# Design review: an antibody Fv against bacterial ribosomal protein uL29

The target is the large ribosomal subunit protein uL29 from Bacteria, which may be shown here as a single domain.

Target sequence: MSKIADFKELTIKELEARKSELRHEAFNLRIQQQGGQLEKPHLLRSIRRDAARIETVLAEKRNAAKSAK

Starting Fv, with heavy-chain residues prefixed H:, light-chain residues L:, and each chain numbered sequentially: VH: EVKLVESGGGLVKPGGSLKLSCAASGFNFNGYKMSWVRQTADKRLEWVASILFTYYEYYSGSVKGRFTISRDIARNILYLQMSSLRSEDTAMYYCARSNLVDRETDYWGQGTLVTVSA VL: DVVVTQTPLSLPVSLGDQASISCRSSQSLVDGEGNNKLEWYLQKPGQSPKLLIYKASNRYSGVPDRFSGSGSGTDFTLKISRVEAEDLGVYYCFQRTFFPYTFGGGTKLEIK

This is the structural model for those sequences.
Amino acid sequence: MSKIADFKELTIKELEARKSELRHEAFNLRIQQQGGQLEKPHLLRSIRRDAARIETVLAEKRNAAKSAK
Amino acid sequence: EVKLVESGGGLVKPGGSLKLSCAASGFNFNGYKMSWVRQTADKRLEWVASILFTYYEYYSGSVKGRFTISRDIARNILYLQMSSLRSEDTAMYYCARSNLVDRETDYWGQGTLVTVSA
Amino acid sequence: DVVVTQTPLSLPVSLGDQASISCRSSQSLVDGEGNNKLEWYLQKPGQSPKLLIYKASNRYSGVPDRFSGSGSGTDFTLKISRVEAEDLGVYYCFQRTFFPYTFGGGTKLEIK
């Protein structure tokens, strides 16, 4: 709840950058997981959830921009 | 303007604890990946920890399990809680920001000195 | 851990000379987006490090054009076309493609 509200305050460009950063973090966590060193596997699930929240907000902002208002 | 100001350094005995702060101004802290980087007396630089949002925390192997990075988004303050300090932890500790778009480390604070000595 | 190795460790120059610093990574620094997450920093005495180059070749805002970065994958170079007194200090390369993020050992640029 509070996380999606925080994302709504960001611009499209800022949201895309945050999504890219989460992808980078997931890449590094997957390397740790493949080596059997990932202590907190729920972080990968949290990243997927946050990415989905960001995509929802992006879709809303992009649709608003298409309405030309 | 973007400004990062570290504080909380000092002299501490091995095994002790210390909490560093970095006051950030001039930008929306919530969107940025924030990091601690340290520099030892021989001028070597070592990345210590990073935080994305309030909960994606990443640590170097040398500090994992002993240090905790956190932030207070409302107050725009980054923290480093250090415990089980060793002489190897003696360093100048810098707070640093990653830019949102290209994610380069574009701003560093002035540093705060931590000395771990018996 | 990814090791980044800088050479030389010390680089004495005369003002106006060209300077060249090498950074070699133990593995490719190209990330999933095709970018080399390699950065160059200058630390002048008594100051914190300052960003010069990001993504191997992009000059940061306000950095003079006498600084140029090049390279891809494992081999990277920072060049200074005409060294000025303000360029003296210690140069570091830094990779952030892989955790843990790692710095090179530094190159001290100093007057002969």
């Amino acid at each position: 709840m509070s996380k999606i509200a925080d994302f709504k305050e960001l611009t499209i460009k800022e949201l895309e950058a945050r999504k890219s950063e989460l992808r980078h973090e997931a890449f590094n966590l997957r390397i740790q997981q493949q080596g059997g060193q990932l202590e907190k596997p729920h972080l990968l699930r949290s990243i997927r959830r946050d990415a989905a929240r960001i995509e929802t907000v992006l879709a809303e902002k992009r649709n608003a921009a298409k309405s030309a208002k | 303007e973007v400004k990062l100001v570290e504080s909380g350094g000092g002299l501490v005995k091995p095994g002790g604890s210390l909490k560093l702060s970095c006051a950030a101004s001039g930008f929306n802290f919530n969107g940025y990946k924030m990091s601690w980087v340290r520099q030892t007396a021989d001028k070597r630089l070592e990345w210590v920890a990073s935080i994305l949002f309030t909960y994606y925390e990443y640590y170097s192997g040398s500090v994992k399990g002993r240090f905790t990075i956190s932030r207070d988004i409302a107050r725009n303050i980054l923290y480093l809680q250090m415990s089980s300090l060793r002489s190897e932890d003696t360093a100048m500790y810098y707070c640093a920001r990653s830019n949102l778009v290209d994610r380069e480390t574009d701003y560093w604070g002035q540093g705060t000195l931590v000395t771990v000595s018996a | 851990d990814v090791v980044v190795t800088q050479t030389p460790l010390s680089l004495p120059v005369s003002l106006g000379d060209q300077a060249s610093i090498s950074c070699r990574s133990s593995q490719s620094l190209v990330d999933g987006e095709g970018n080399n997450k390699l950065e160059w920093y200058l630390q002048k005495p008594g100051q914190s490090p300052k960003l010069l180059i990001y993504k191997a070749s992009n000059r940061y805002s306000g950095v003079p054009d006498r600084f140029s970065g090049s390279g891809s994958g494992t081999d990277f170079t920072l060049k200074i076309s005409r060294v000025e007194a303000e360029d003296l200090g210690v140069y570091y390369c830094f990779q952030r493609t892989f955790f843990p993020y790692t710095f090179g050992g530094g190159t001290k640029l100093e007057i002969k």

All structures and binding effects described here are computed by a prediction model; none has been measured in a laboratory.

## 1. H:Y56K

The starting design is the current lead. Its H:Tyr56, in CDR-H2, packs against target residues Leu22, Leu43, Ser46, Ile47 and Asp50, and hydrogen-bonds to Asp50 and to the backbone of Ser46 and Ile47. The replacement puts a flexible, positively charged lysine there.

This variant is predicted to be neutral, so the lead keeps its tyrosine. H:Lys56 packs only on Leu43, and neighboring H:Tyr55 loses its hydrogen bond to Asp50. The contacts do not explain why so much can be lost at so little predicted cost.

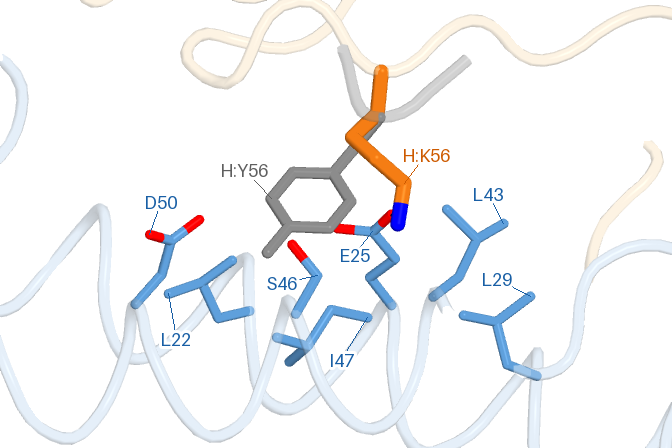
H:Y56K, with the old side chain in gray, the new one in orange and target residues including Leu22, Leu43, Ser46, Ile47 and Asp50 in blue. These views use one predicted model apiece and draw its polar contacts as dashes; the discussion ignores those that don't recur across predictions.

## 2. L:F99L

L:Phe99 sits in CDR-L3. Its side chain packs on target Glu25 and Asn28, while its backbone hydrogen-bonds to Asn28. Leucine keeps the position hydrophobic but removes the aromatic ring.

The replacement is predicted to be neutral and is not carried forward. L:Leu99 retains both the backbone hydrogen bond and the packing on Asn28, losing only the contact with Glu25. That probably accounts for the small effect, since a smaller hydrophobic group still covers Asn28.

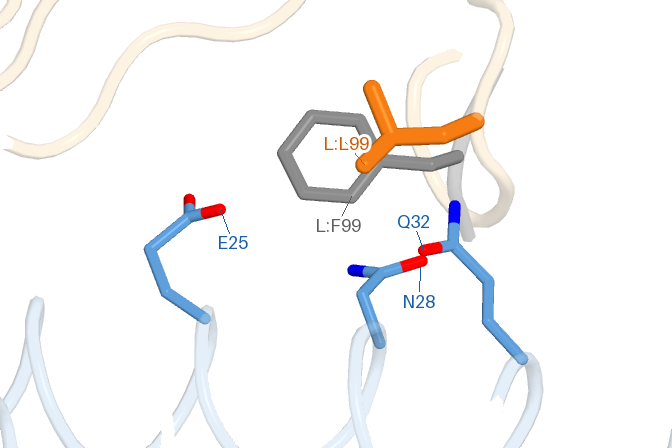
L:F99L beside target residues Glu25, Asn28 and Gln32.

## 3. H:L100R

In CDR-H3, H:Leu100 packs on target Glu14, a hydrophobic side chain against an acidic one. Arginine brings a positive charge to the same place.

Binding is predicted to be about the same as the current lead's, which stays unchanged. H:Arg100 does form a salt bridge with Glu14 and still packs on it. The opposite charges suit each other, yet the contacts do not show why this brings no predicted gain.

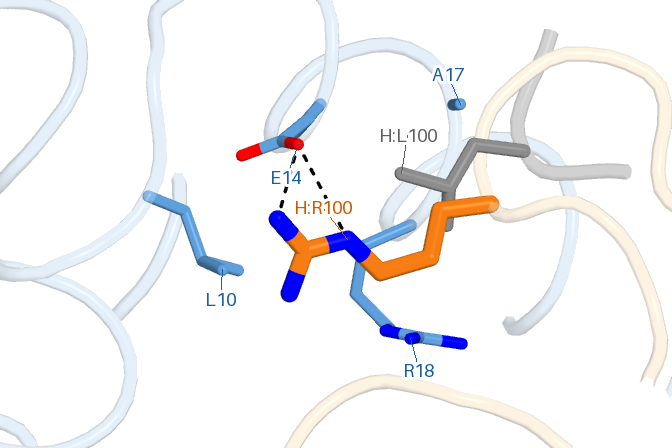
H:L100R near target residues Leu10, Glu14, Ala17 and Arg18.

## 4. H:Y58F

H:Tyr58, in CDR-H2, packs on target Glu25. Phenylalanine keeps the ring and removes only the hydroxyl.

The variant is predicted to bind about as well as the current lead, and tyrosine stays. H:Phe58 packs on Glu25 just as before. In this version of the interface the hydroxyl makes no listed contact with the target, so its removal likely costs little.

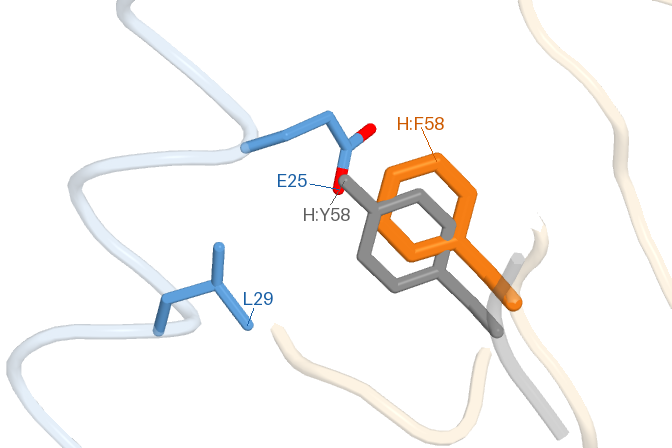
H:Y58F near target residues Glu25 and Leu29.

## 5. H:G31N

H:Gly31 lies in CDR-H1 and has no side chain to offer; its backbone hydrogen-bonds to target Arg18. Asparagine adds a small, polar, uncharged side chain.

This replacement is predicted to be strongly beneficial and becomes part of the new current lead. The backbone bond to Arg18 remains, while the H:Asn31 side chain hydrogen-bonds to the backbone of Asp6 and packs on Asp6 and Leu10. Nearby, H:Asn28 gains a hydrogen bond to Glu9. Some contacts disappear, including the hydrogen bond from H:Arg103 to Ser20. The likely benefit is a polar side chain where there was none, reaching a part of the target that glycine could not.

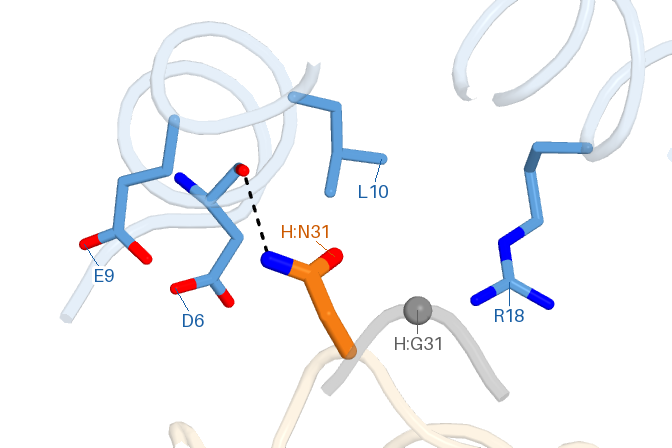
H:G31N beside target residues Asp6, Glu9, Leu10 and Arg18.

## 6. H:Y55E

In the current lead, H:Tyr55 in CDR-H2 packs on target Lys3 and Ser46 and hydrogen-bonds to Asp50. Glutamate replaces the aromatic ring with a negative charge.

The variant is predicted to bind much worse, and the lead keeps H:Tyr55. H:Glu55 holds no steady contact with the target, and H:Asn31 loses its contacts with Asp6. A likely factor is that glutamate carries the same charge as nearby Asp50, although it might have been expected to attract Lys3.

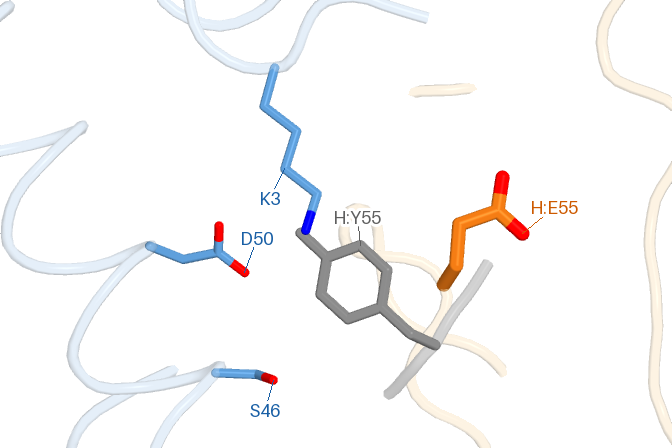
H:Y55E near target residues Lys3, Ser46 and Asp50.

## 7. H:Y55M

The same tyrosine, with its contacts to target Lys3, Ser46 and Asp50, is now exchanged for methionine: flexible, hydrophobic and uncharged.

Again the prediction is strongly deleterious, and the current lead is unchanged. H:Met55 makes only slight contact with Leu43 and Ser46. H:Asn31 no longer packs on Asp6, and H:Tyr58 loses a hydrogen bond to Glu25. Methionine cannot replace the tyrosine's hydrogen bond to Asp50, which may be part of the cost; like charge cannot be the whole story at this position.

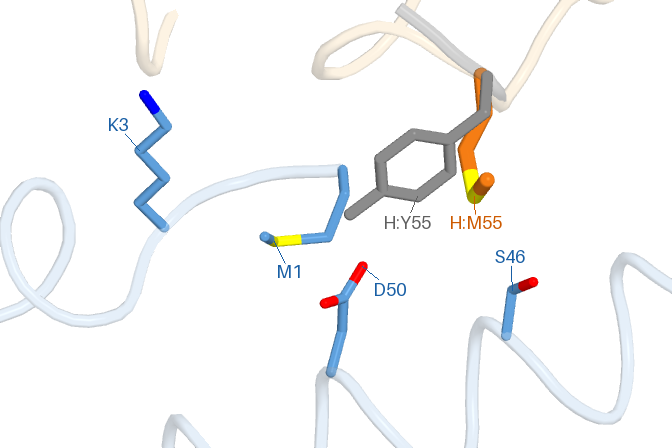
H:Y55M near target residues Met1, Lys3, Ser46 and Asp50.

## 8. H:K33L

H:Lys33, in CDR-H1, forms salt bridges with two acidic target residues, Glu21 and Glu25. Leucine is hydrophobic and has no charge.

Binding is predicted to be much worse, so lysine stays in the lead. H:Leu33 has only marginal contact with Glu21. The probable reason is the loss of a positive charge that pairs with both glutamates.

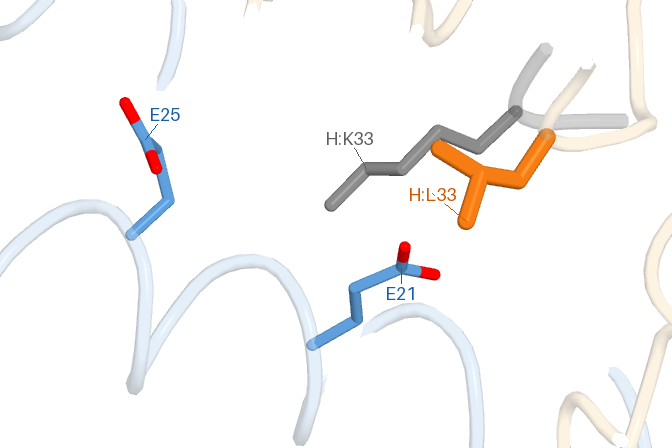
H:K33L facing target residues Glu21 and Glu25.

## 9. H:L52F

H:Leu52, in CDR-H2, packs on target Arg18. Phenylalanine is also hydrophobic, but larger and aromatic.

The replacement is predicted to be deleterious and is left out of the lead. H:Phe52 still packs on Arg18 and adds Leu22, so the contacts do not account for the decline. The extra bulk may fit poorly, but that is only a possibility.

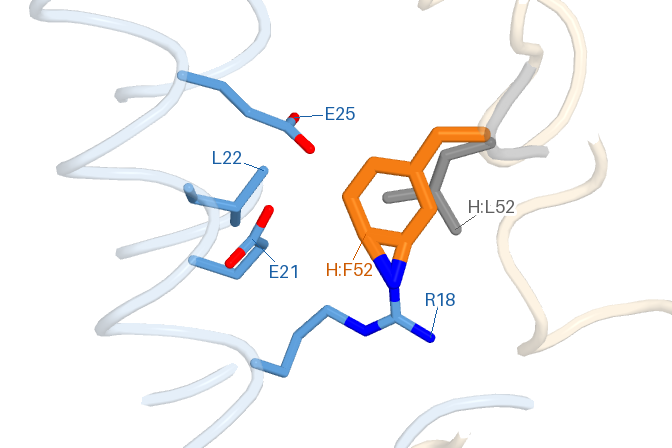
H:L52F among target residues Arg18, Glu21, Leu22 and Glu25.

## 10. H:E57D

H:Glu57, in CDR-H2, forms a salt bridge with target Lys40, which lies in a loop. Aspartate keeps the negative charge on a shorter side chain.

This variant is predicted to bind worse than the current lead, which retains glutamate. The salt bridge to Lys40 survives, while H:Tyr55 loses its packing on Ser46. The shorter reach may make the charge pairing less favorable, but the contacts alone do not establish this.

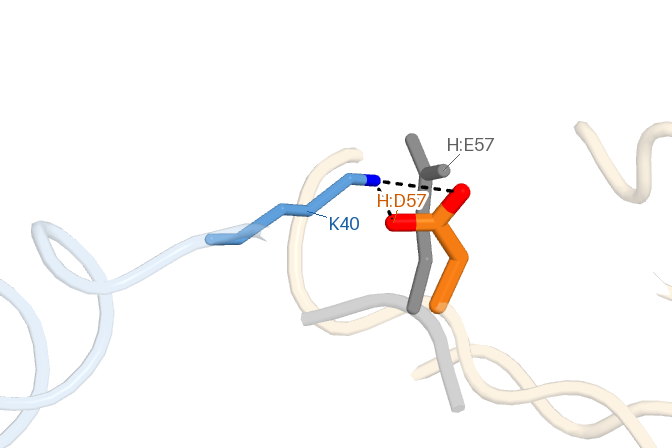
H:E57D facing target residue Lys40.

## 11. H:Y55I

H:Tyr55 still packs on target Lys3 and Ser46 and hydrogen-bonds to Asp50. Isoleucine offers a compact, branched hydrophobic side chain instead.

The prediction is strongly deleterious, and tyrosine remains. H:Ile55 packs on Leu43, but the contacts with Lys3, Ser46 and Asp50 are gone. H:Asn31 also stops packing on Asp6. As with methionine, a hydrophobic side chain cannot supply the lost hydrogen bond to Asp50, a plausible contributor to the result.

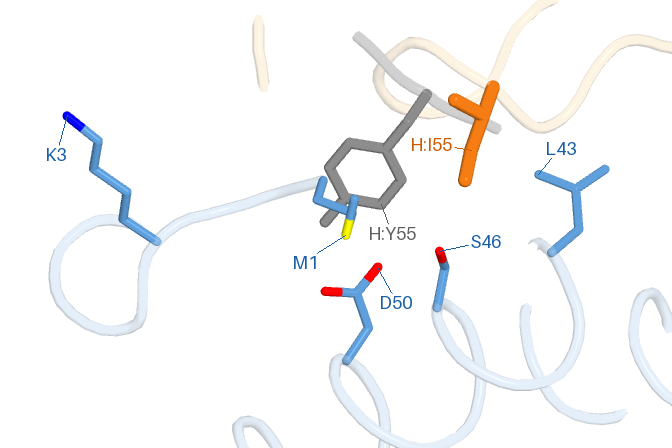
H:Y55I near target residues Met1, Lys3, Leu43, Ser46 and Asp50.

## 12. H:R103D

H:Arg103, in CDR-H3, packs on target Glu21 and forms a salt bridge with it. Aspartate reverses the charge.

The variant is predicted to bind worse, and the current lead keeps arginine. H:Asp103 now sits close to Glu21, placing two negative charges near each other. Their repulsion, together with the lost salt bridge, is the likely reason. A new backbone hydrogen bond from L:Arg96 to His24 does not offset the predicted loss.

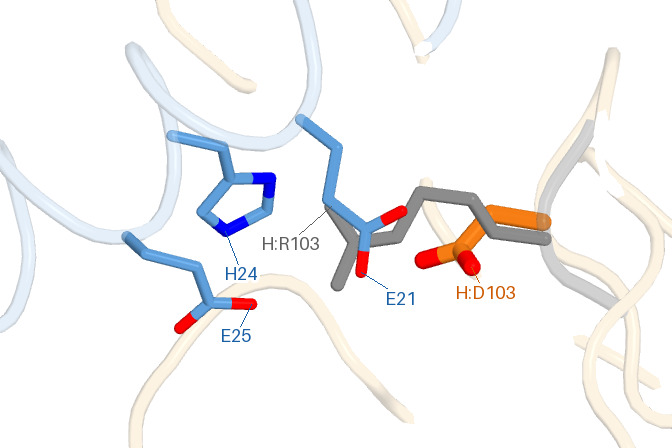
H:R103D near target residues Glu21, His24 and Glu25.

## 13. H:R103F

The same arginine, with its packing and salt bridge to target Glu21, is replaced by phenylalanine, which gives up charge for a hydrophobic ring.

This replacement is predicted to be beneficial, and it joins H:G31N in the new current lead. H:Phe103 packs on Ala17, Arg18 and Glu21. Meanwhile L:Arg96 forms a salt bridge with Glu21, so that residue still has a positively charged partner there. The broader packing of the ring probably helps, though H:Tyr55 loses its contact with Ser46 and H:Val101 its contact with Glu14.

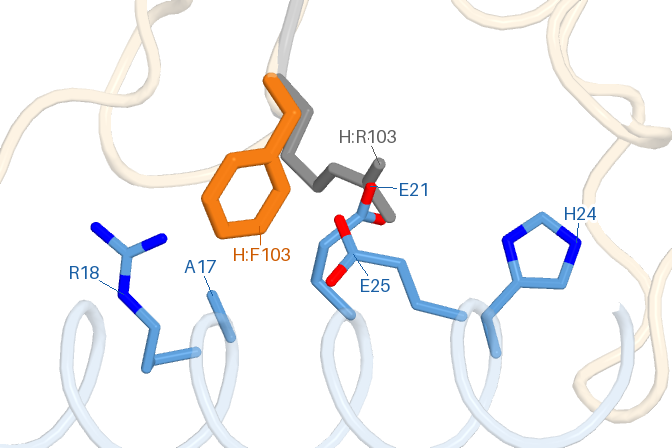
H:R103F among target residues Ala17, Arg18, Glu21, His24 and Glu25.

## 14. L:G32P

L:Gly32, in CDR-L1, has no steady contact with the target. Proline adds a small hydrophobic ring and restricts the backbone.

The variant is predicted to be deleterious, so glycine stays. L:Pro32 packs on target Phe27, and L:Lys37 exchanges packing on His24 for a hydrogen bond to it. In the heavy chain, H:Asn28 loses its hydrogen bond to Glu9. These mixed changes do not clearly explain the result; the stiffer backbone may matter.

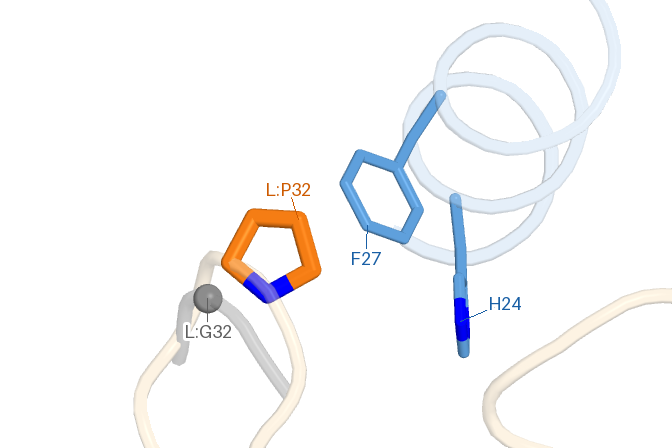
L:G32P near target residues His24 and Phe27.

## 15. L:R96G

L:Arg96, in CDR-L3, forms a salt bridge with target Glu21 in the current lead. Glycine removes the whole side chain.

Predicted binding falls sharply, and arginine is retained. L:Gly96 has no steady contact with the target. Losing the positive charge opposite Glu21 is the likely cause.

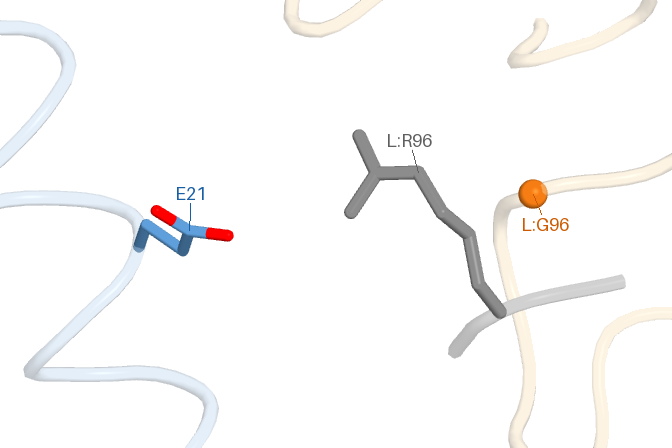
L:R96G facing target residue Glu21.

## 16. L:E33P

L:Glu33, in CDR-L1, hydrogen-bonds to target Ser20. Proline is uncharged and cannot reproduce that side-chain bond.

The replacement is predicted to be neutral and is not adopted. L:Pro33 makes only slight contact with Ser20, while H:Tyr55 regains packing on Ser46. The hydrogen bond to Ser20 seems to contribute little overall.

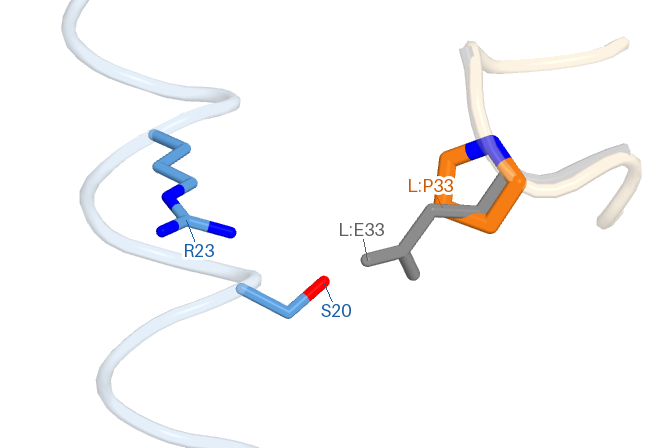
L:E33P near target residues Ser20 and Arg23.

## 17. H:Y55E

Glutamate is tried at H:55 once more, now in the lead carrying both H:Asn31 and H:Phe103. Here H:Tyr55 packs on target Met1 and Ser2 and hydrogen-bonds to Ser2 and Asp50.

The variant is predicted to bind much worse, and the lead stays as it is. H:Glu55 again finds no steady contact, and H:Asn31 loses its side-chain contacts with Asp6. The like charge of Asp50 remains a plausible obstacle.

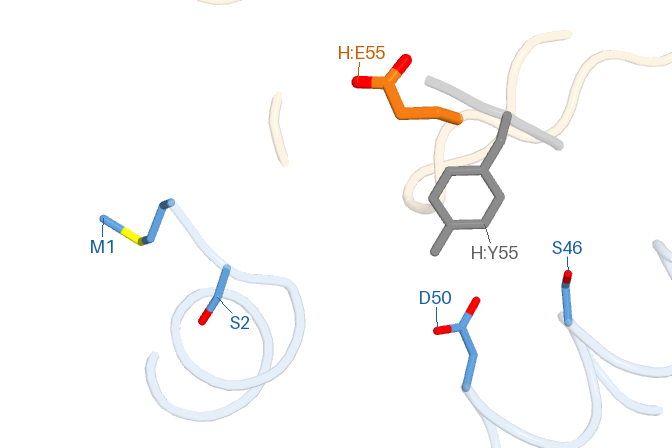
H:Y55E near target residues Met1, Ser2, Ser46 and Asp50.

## The overall best design

The best design is the starting Fv with H:G31N/H:R103F. It is predicted to bind much better than the start, and its interface is modelled with moderate confidence.

Final Fv, heavy chain then light chain: VH: EVKLVESGGGLVKPGGSLKLSCAASGFNFNNYKMSWVRQTADKRLEWVASILFTYYEYYSGSVKGRFTISRDIARNILYLQMSSLRSEDTAMYYCARSNLVDFETDYWGQGTLVTVSA VL: DVVVTQTPLSLPVSLGDQASISCRSSQSLVDGEGNNKLEWYLQKPGQSPKLLIYKASNRYSGVPDRFSGSGSGTDFTLKISRVEAEDLGVYYCFQRTFFPYTFGGGTKLEIK

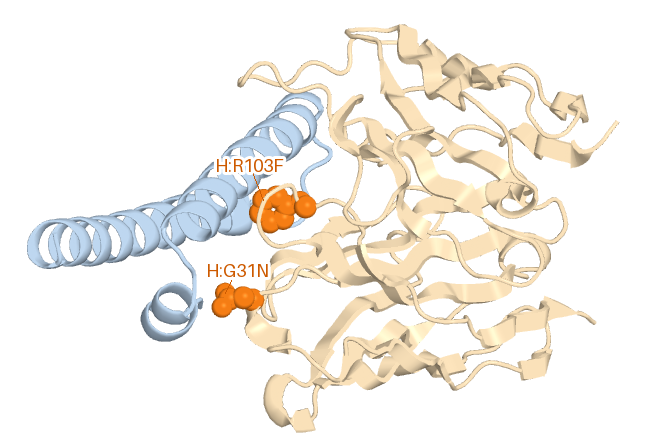
The whole final complex, with the target in pale blue, the binder in pale orange and the side chains changed from the start, H:Asn31 and H:Phe103, as orange spheres.

## What this target wants from a binder

The predictions favor a positively charged side chain opposite the target's acidic helix face. H:Lys33 pairs with Glu21 and Glu25, and L:Arg96 with Glu21; removing either charge is predicted to be very costly. At H:103, phenylalanine is favored over arginine, and aspartate is disfavored beside Glu21.

At H:31, a small polar side chain that reaches Asp6 and Leu10 is favored over glycine. At H:55, tyrosine is strongly preferred to glutamate, methionine or isoleucine. Phenylalanine was not tried there, so the roles of ring and hydroxyl remain unseparated. Leucine at H:52 and glutamate at H:57, opposite Lys40, are favored over the close relatives tested, though the contacts explain neither preference well. Glycine at L:32 is best left alone.

H:56, H:58, H:100, L:33 and L:99 appear more tolerant of the replacements tried. All but L:33 were tested only before H:Asn31 and H:Phe103 were present, so that freedom may not carry over fully. The predictions advise against placing negative charge near Glu21 or Asp50, and against judging a replacement by the number of its contacts alone.